# Mutating an antibody Fv against a phosphopantetheine-binding protein

The starting design is an antibody Fv that sits against the C-terminal tail and neighbouring helices of a phosphopantetheine-binding protein from Eubacteriales. All structures, and every gain, loss or neutral effect reported here, are computational estimates rather than measurements.

Target: MSETEKRVKDIWSEVFHTSDIALTDNFFEIGGDSIKGMQIITKLNQQLSFIEVTDFFEYQTIADIAAKIDQDYSWRE

Starting design: VH: EVQLVESGPGLVQPSQSLSITCTVSGFDLFIDNVHWVRQSPGKGLEWLGVISGRGKTEYNAAFISRLSITKDNSKSQVFFKMNSLQPNDTAVYYCDRSEGGQRRLDYWGQGTLVTVSA VL: DVLMTQSPLSLPVSLGDQASISCRSSQTVLSSKGINYLEWYLQKPGQSPKLLIYKASNRFYGVPDRFSGSGSGTDFTLKISRVEAEDLGVYYCFQTEHDPPTFGGGTKLEIK

The two are predicted to dock like this:
């Protein structure tokens, strides 16, 4: 589990109130809704990396969001 | 308070490897970037490379064949390794911070002098 | 590599004088988004360099307003309106638009 995956998982665990979440669990299938989605995006933007609402609908697992964050990262930007 | 402190060997024999540890505090190594810069009488200030918060490295092409930058976020340490040192590698070596998303080198360590014997 | 050429190499002044330091790049450092990725650093004797100006004209936190940066593209200037003793040292420009980032050769500000 990468450092980015750990930090994304911590954010999801806080929002879902459980640490029992696999890196491949789909957000909507485990009980995600629009409120939890916005909470996760807000926390990601504050604590880790900018994620747009449209990105979240494409990247619906911890692993996918973490991979997106790492793919887009640049020291210049 | 942001701080960076370099710790190096001082003296290196020709053709040997140089290892320097940058110990940081006051910022999150997972978010911010650490750059390496050296200063020598012959070449002045030279940017050597960077490790980003996510661990991606970029190196000055002149050094890429012999330079490796790694880090341990949990220890707040960045590691600089350069192979095959020659006398013209004698310089003060600095580690520097740039905030994630910023390019400016806003905090510098005090530097460590590395002398490669002739 | 982008060559950063500073002039003059040495600038003798009296305290209270205005000082002006030039930096020219061999390629434009103006990005496609209209940002000049040009910085100025001061290295005082016995110290590491410290950031003064970023994005050509923005003063970094704690830098006195007697320091001003200007210019665009390939030609940049750092001005000090009234030189004080703590301003003495070597000034470097630095570009981060092109790989590798490169420094100028330095301009030593010193007492006449």
């Amino acid at each position: 589990m990468s450092e980015t995956e750990k930090r994304v998982k911590d954010i999801w665990s806080e929002v879902f109130h459980t640490s029992d979440i696999a890196l491949t669990d789909n957000f909507f299938e485990i009980g995600g809704d629009s409120i939890k989605g916005m909470q996760i995006i807000t926390k990601l933007n504050q604590q880790l990396s900018f994620i747009e609402v449209t990105d979240f609908f494409e990247y619906q697992t911890i692993a996918d969001i973490a991979a997106k964050i790492d793919q887009d990262y640049s020291w210049r930007e | 308070e942001v701080q960076l402190v370099e710790s190096g060997p001082g003296l290196v024999q020709p053709s040997q490897s140089l290892s320097i540890t940058c110990t940081v505090s006051g910022f999150d190594l997972f978010i911010d970037n650490v750059h390496w810069v050296r200063q020598s009488p012959g070449k002045g200030l030279e940017w050597l490379g960077v490790i980003s918060g996510r661990g991606k490295t970029e190196y000055n092409a002149a050094f890429i064949s012999r330079l490796s930058i790694t880090k341990d976020n949990s220890k707040s340490q960045v590691f600089f390794k350069m192979n095959s040192l020659q006398p013209n590698d004698t310089a003060v070596y600095y580690c520097d911070r740039s905030e994630g998303g910023q390019r400016r080198l806003d905090y510098w360590g005090q530097g460590t002098l590395v002398t490669v014997s002739a | 590599d982008v060559l950063m050429t500073q002039s003059p190499l040495s600038l003798p002044v009296s305290l209270g004088d205005q000082a002006s330091i030039s930096c020219r790049s061999s390629q434009t450092v103006l990005s496609s988004k209209g940002i000049n990725y040009l910085e100025w650093y001061l290295q005082k004797p016995g110290q590491s360099p410290k950031l003064l100006i970023y994005k050509a004209s923005n003063r970094f936190y704690g830098v006195p307003d007697r320091f001003s940066g200007s210019g665009s593209g390939t030609d940049f200037t750092l001005k000090i309106s009234r030189v004080e003793a703590e301003d003495l040292g070597v000034y470097y420009c630095f570009q981060t638009e092109h790989d590798p980032p490169t420094f100028g050769g330095g301009t030593k500000l010193e007492i006449k």

Binder residues are marked HC (heavy chain) or LC (light chain) and numbered sequentially along each chain, not by an antibody scheme.

CDR-H1 lies against the target's helices, where HC Phe30 packs on Glu3, Thr4, Arg7 and Leu48. In the tail, target Tyr73 meets CDR-H1 and CDR-H2, while Trp75 is surrounded by both chains. Salt bridges join HC Asp28 to target Arg7, HC Arg54 to Asp70, HC Arg103 to Glu77, and LC Asp99 to Arg76. Each variant is compared with the parent, the best design so far.

## HC Asp28Ser + LC Asp99Gln

Following HC Asp28Ser + LC Asp99Gln, predicted binding is reduced. The aspartates, in CDR-H1 and CDR-L3, pair with target Arg7 and Arg76, and the variant has no reliable pose. Neutral replacements cannot form these salt bridges, a likely cause, although the two effects cannot be separated.

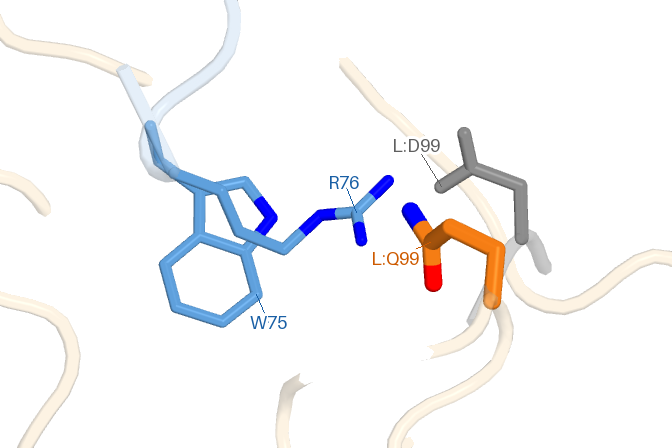
LC Asp99Gln beside target Trp75 and Arg76, with the old side chain gray, the new one orange and target residues blue. Dashes in these pictures mark polar contacts in a single prediction; the text goes by what most predictions agree on, which may be fewer bonds.

## HC Ser52Asn + HC Arg103Gln

Within the binder, HC Ser52Asn + HC Arg103Gln increases predicted affinity. Position 52 in CDR-H2 packs on target Tyr73 either way. In CDR-H3, Arg103 pairs with target Glu77 but lies close to the like-charged Arg76. Gln103 still packs on Trp75 and Arg76, and makes backbone-mediated hydrogen bonds with Glu77, which also gains packing from LC Tyr37 and a salt bridge from LC Lys55. Relief of repulsion may contribute, but neither mutation is isolated. Both enter the parent.

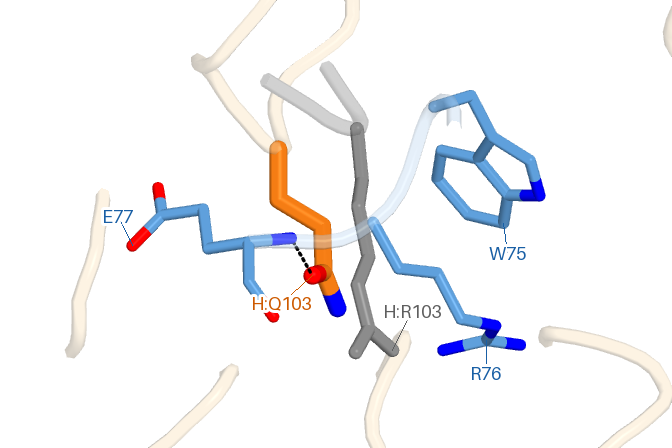
HC Arg103Gln with target Trp75, Arg76 and Glu77.

## HC Gly100Tyr

Once HC Gly100Tyr is in the sequence, affinity is expected to be higher. The CDR-H3 glycine only grazes target Ser49 and Tyr73. Tyrosine packs on both and on Phe50, and hydrogen-bonds to Ser49 and the Phe50 backbone, apparently filling unused space. HC Arg54 gains a hydrogen bond to target Thr4, while HC Asn52 loses its Tyr73 packing. The mutation is kept.

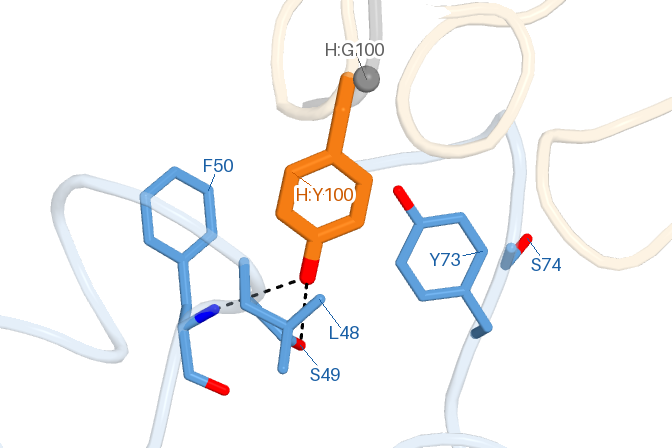
HC Gly100Tyr with target Ser49, Phe50 and Tyr73.

## HC Phe30Leu + HC Val50Leu

Checked computationally, HC Phe30Leu + HC Val50Leu looks like a large downgrade. No dependable pose emerges. The pair shrinks the side chain on the target helices and enlarges a CDR-H2 side chain against target Trp75, so either could spoil the fit. The parent stands.

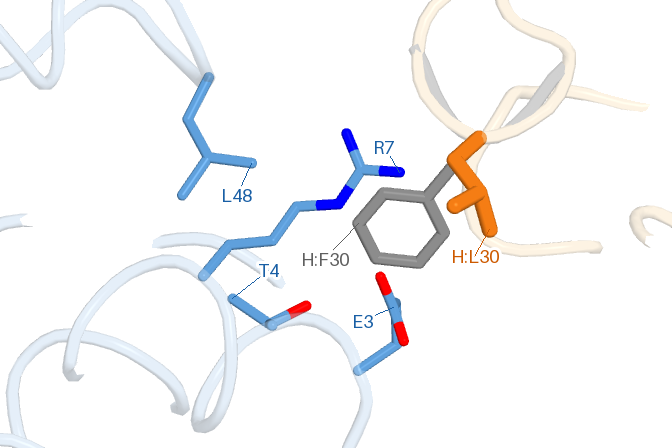
HC Phe30Leu, overlaid on the parent's pose, with target Glu3, Thr4, Arg7 and Leu48.

## LC Val29Leu

Predicted affinity after LC Val29Leu is about the same. Neither side chain at this CDR-L1 position makes lasting contact with the target, and valine stays.

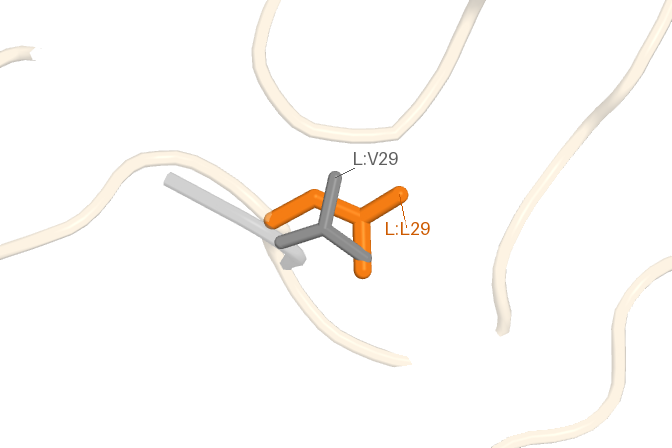
LC Val29Leu, with no target residue near enough to draw.

## HC Phe30Val + HC Asn33Ser

Following HC Phe30Val + HC Asn33Ser, predicted binding falls sharply. The variant cannot be placed with confidence and is dropped. Both CDR-H1 side chains become smaller, plausibly withdrawing packing from the target helices and Trp75, respectively.

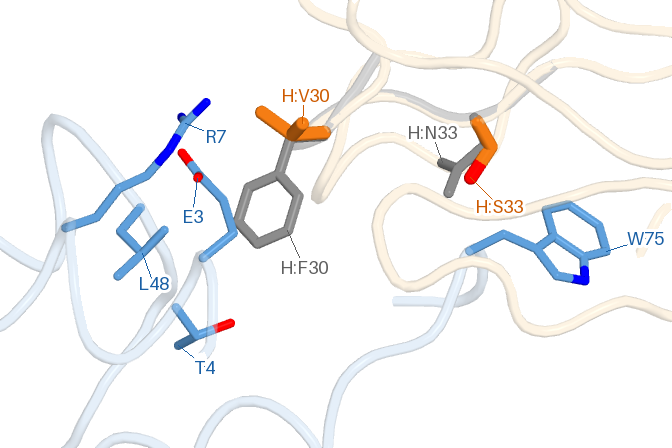
HC Phe30Val + HC Asn33Ser, overlaid on the parent's pose, with target Glu3, Thr4, Arg7, Leu48 and Trp75.

## HC Tyr100Arg

The HC Tyr100Arg change greatly decreases predicted affinity. Arginine keeps the hydrogen bond to target Ser49 and the packing on Tyr73, but loses Phe50 and the packing on Ser49. Hydrogen bonds to the tail also rearrange: HC Asn33 and Asn52 gain them, while HC Ile31, Glu58 and Gln103 lose some. A flexible, charged chain seems a poor substitute for the ring, which stays.

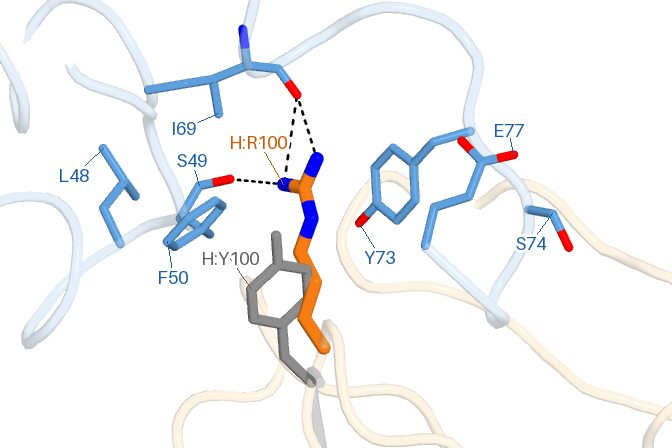
HC Tyr100Arg with target Ser49, Phe50 and Tyr73.

## HC Phe30Leu

With HC Phe30Leu alone, affinity is expected to be much lower. Again no reliable pose emerges, so this mutation is sufficient to explain the earlier result with HC Val50Leu. Leucine is hydrophobic but probably cannot span the helical surface as the ring does. Phenylalanine remains.

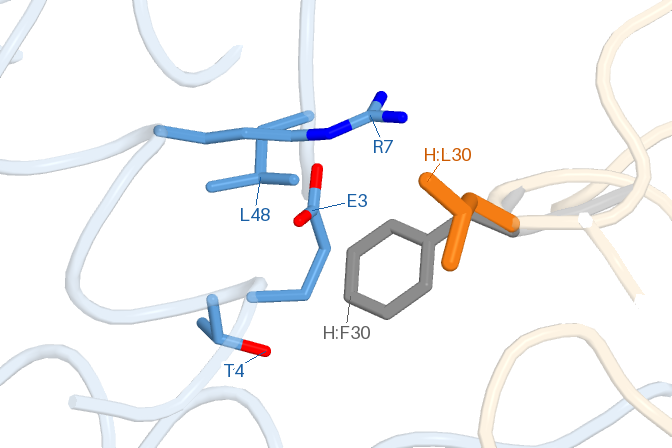
HC Phe30Leu, overlaid on the parent's pose, with target Glu3, Thr4, Arg7 and Leu48.

## HC Arg54Asn

In the model, HC Arg54Asn looks like a major downgrade. This CDR-H2 residue gives up its salt bridge to target Asp70 and hydrogen bond to Thr4. Asparagine keeps Tyr73 and contacts Ile69, but the pose shifts: HC Asp28 loses target Arg7, and HC Phe30 moves from Glu3 and Thr4 toward Asn45, Ser49 and Phe50. The long, charged arginine seems to hold the binder in register, and is retained.

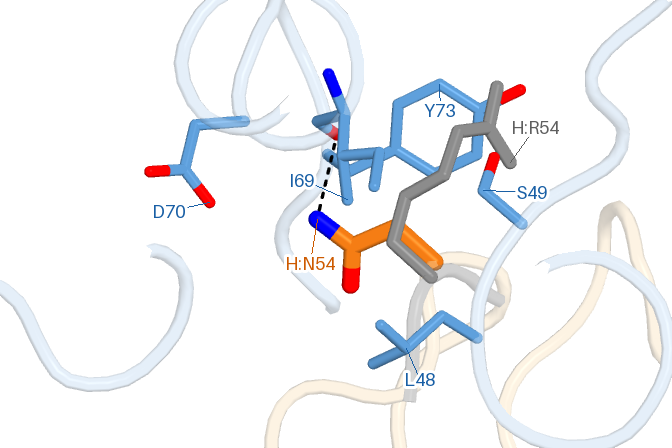
HC Arg54Asn, with the parent overlaid on the new pose, near target Ile69, Asp70 and Tyr73.

## HC Tyr100Phe

Predicted affinity after HC Tyr100Phe is greatly reduced. The ring packs on target Leu48, Ser49 and Tyr73, but both hydrogen bonds and the Phe50 packing vanish. With the arginine result, this suggests that the site needs ring and hydroxyl together. Tyrosine stays.

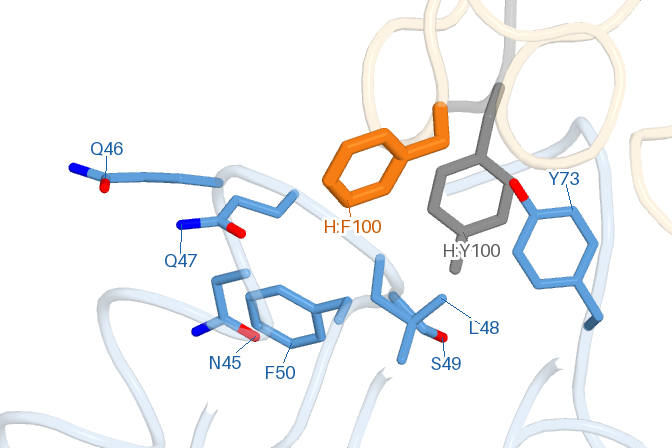
HC Tyr100Phe with target Leu48, Ser49, Phe50 and Tyr73.

## HC Gly53Ala + LC Tyr37Gly

Following HC Gly53Ala + LC Tyr37Gly, modelled binding is much weaker. The variant has no trustworthy pose and is set aside. Alanine may crowd CDR-H2 beside target Tyr73, while glycine removes the CDR-L1 ring that packs on and hydrogen-bonds to Glu77. Either could be responsible.

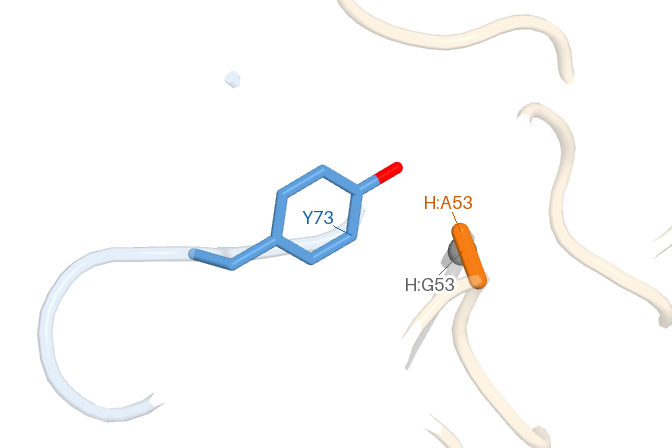
HC Gly53Ala beside target Tyr73.

## LC Tyr37Pro + LC Asp99Phe

The LC Tyr37Pro + LC Asp99Phe change sharply decreases predicted affinity. The pose is uncertain, and the parent is unchanged. Proline lacks the hydroxyl for target Glu77 and phenylalanine cannot form a salt bridge with Arg76, so the charged end of the tail probably loses support.

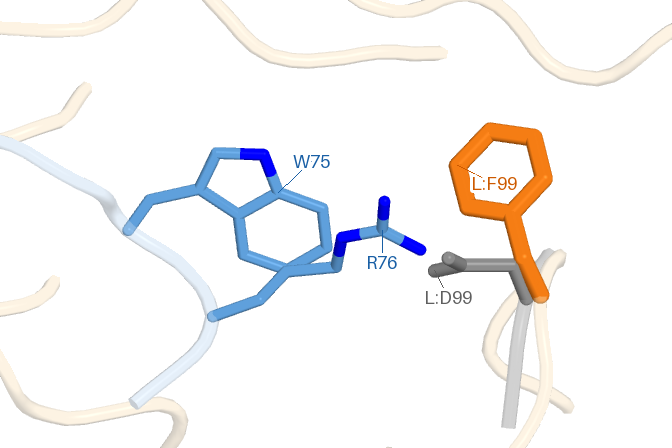
LC Asp99Phe with target Trp75 and Arg76.

## HC Ile31Arg + HC Asn52Asp

Once HC Ile31Arg + HC Asn52Asp is present, affinity is expected to be far lower. In CDR-H1, Arg31 keeps the backbone hydrogen bond to target Tyr73 but trades Leu48 packing for a hydrogen bond to the Asn45 backbone. Asp52 packs on Tyr73, which Asn52 only brushes. Lost hydrophobic contact or new charges without salt-bridge partners could be the cost. Neither mutation is kept.

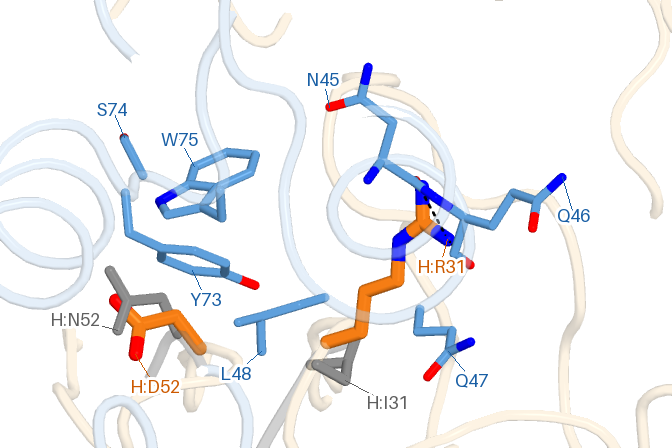
HC Ile31Arg + HC Asn52Asp with target Asn45, Leu48, Tyr73 and Trp75.

## HC Ser98Ile

Checked computationally, HC Ser98Ile looks like an upgrade. The CDR-H3 serine scarcely reaches target Trp75, whereas isoleucine packs on it, probably offering the indole a better nonpolar surface. Target Tyr73 regains hydrogen bonds from HC Asn33 and Gly53 and packing from HC Asn52. Although LC Pro101 loses target Trp75 and HC Arg54 loses Thr4, this variant becomes the parent.

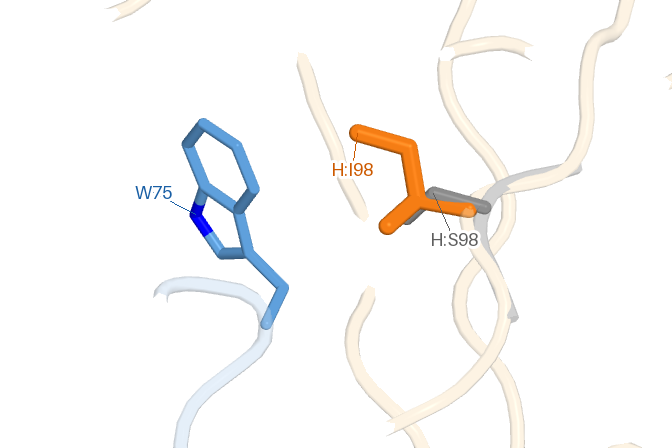
HC Ser98Ile against target Trp75.

## HC Phe30Leu

On this parent, predicted affinity after HC Phe30Leu is greatly reduced. A pose is available this time: leucine touches target Glu3 and Arg7 but misses Thr4 and Leu48, and HC Tyr100 loses its packing on Phe50. New contacts from HC Asn33 and Arg54 apparently cannot compensate for the shorter reach, so phenylalanine stays.

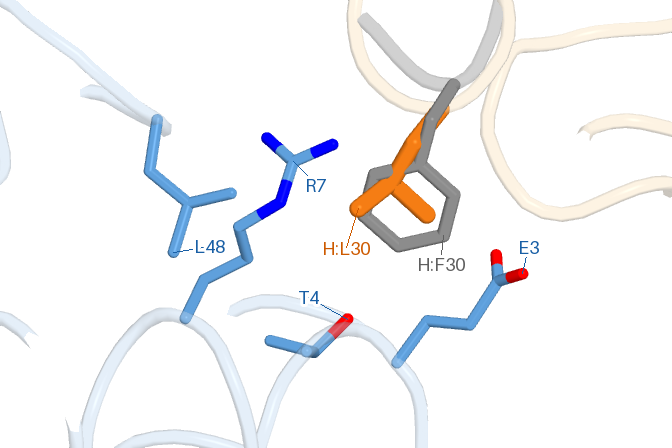
HC Phe30Leu with target Glu3, Thr4, Arg7 and Leu48.

## LC Val29Leu + LC Phe60Tyr

Following LC Val29Leu + LC Phe60Tyr, predicted binding is essentially unaltered. These CDR-L1 and CDR-L2 positions make no persistent target contact before or after, and neither mutation is adopted.

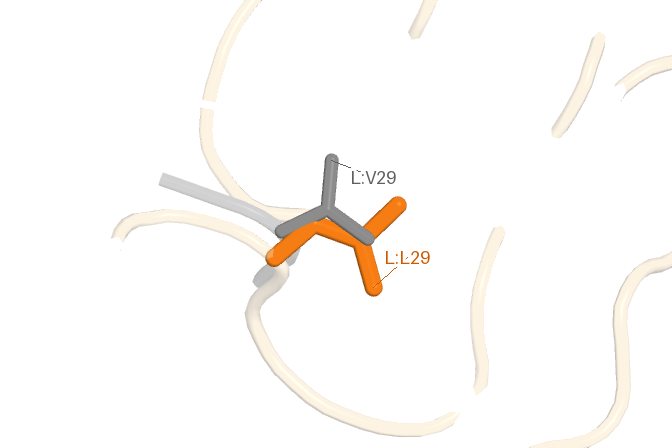
LC Val29Leu, with no target residue within drawing distance.

## HC Asp28Tyr + HC Phe30Leu

The HC Asp28Tyr + HC Phe30Leu change greatly decreases predicted affinity. The variant has no reliable pose and is discarded. Tyrosine removes the charge facing target Arg7, but Phe30Leu is already damaging alone, so the effect of Asp28Tyr is unknown.

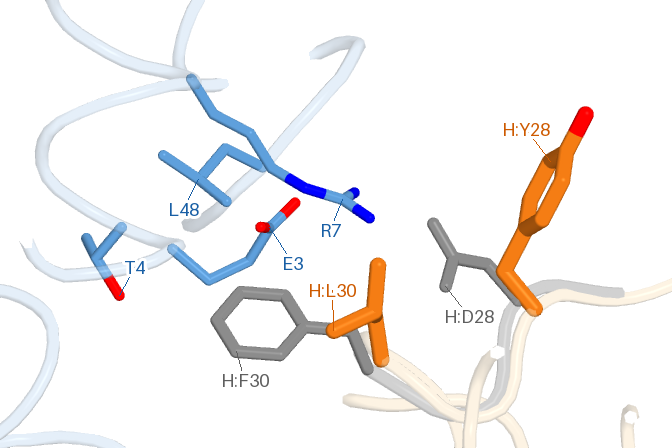
HC Asp28Tyr + HC Phe30Leu, overlaid on the parent's pose, with target Glu3, Thr4, Arg7 and Leu48.

## The final design

The best design carries HC Ser52Asn + HC Ser98Ile + HC Gly100Tyr + HC Arg103Gln. It is predicted to bind far better than the start, with a confidently modelled interface.

Final design: VH: EVQLVESGPGLVQPSQSLSITCTVSGFDLFIDNVHWVRQSPGKGLEWLGVINGRGKTEYNAAFISRLSITKDNSKSQVFFKMNSLQPNDTAVYYCDRIEYGQQRLDYWGQGTLVTVSA VL: DVLMTQSPLSLPVSLGDQASISCRSSQTVLSSKGINYLEWYLQKPGQSPKLLIYKASNRFYGVPDRFSGSGSGTDFTLKISRVEAEDLGVYYCFQTEHDPPTFGGGTKLEIK

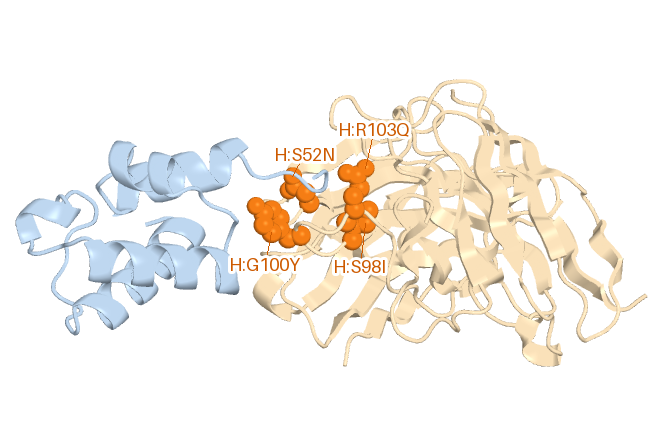
The final complex, with the target pale blue, the binder pale orange and side chains that differ from the start as orange spheres.

## What the target wants

The predictions favor phenylalanine at HC 30 across the target helices, tyrosine at HC 100 for both packing and hydrogen bonding at target Ser49 and Phe50, and isoleucine at HC 98 against Trp75. They also favor arginine at HC 54, opposite target Asp70.

Evidence from paired mutations is less direct. It supports neutral glutamine at HC 103 near target Arg76, a hydrophobic HC 31 on Leu48, and aspartates at HC 28 and LC 99 facing the target arginines. It also supports keeping HC Asn33, Asn52 and Gly53 around target Tyr73, and LC Tyr37 on Glu77.

The changes to avoid, on these predictions, are shrinking HC Phe30, removing either the ring or the hydroxyl of HC Tyr100, and replacing HC Arg54 with a short, neutral side chain. Conservative changes away from the interface, at LC 29 and LC 60, offer no evident gain.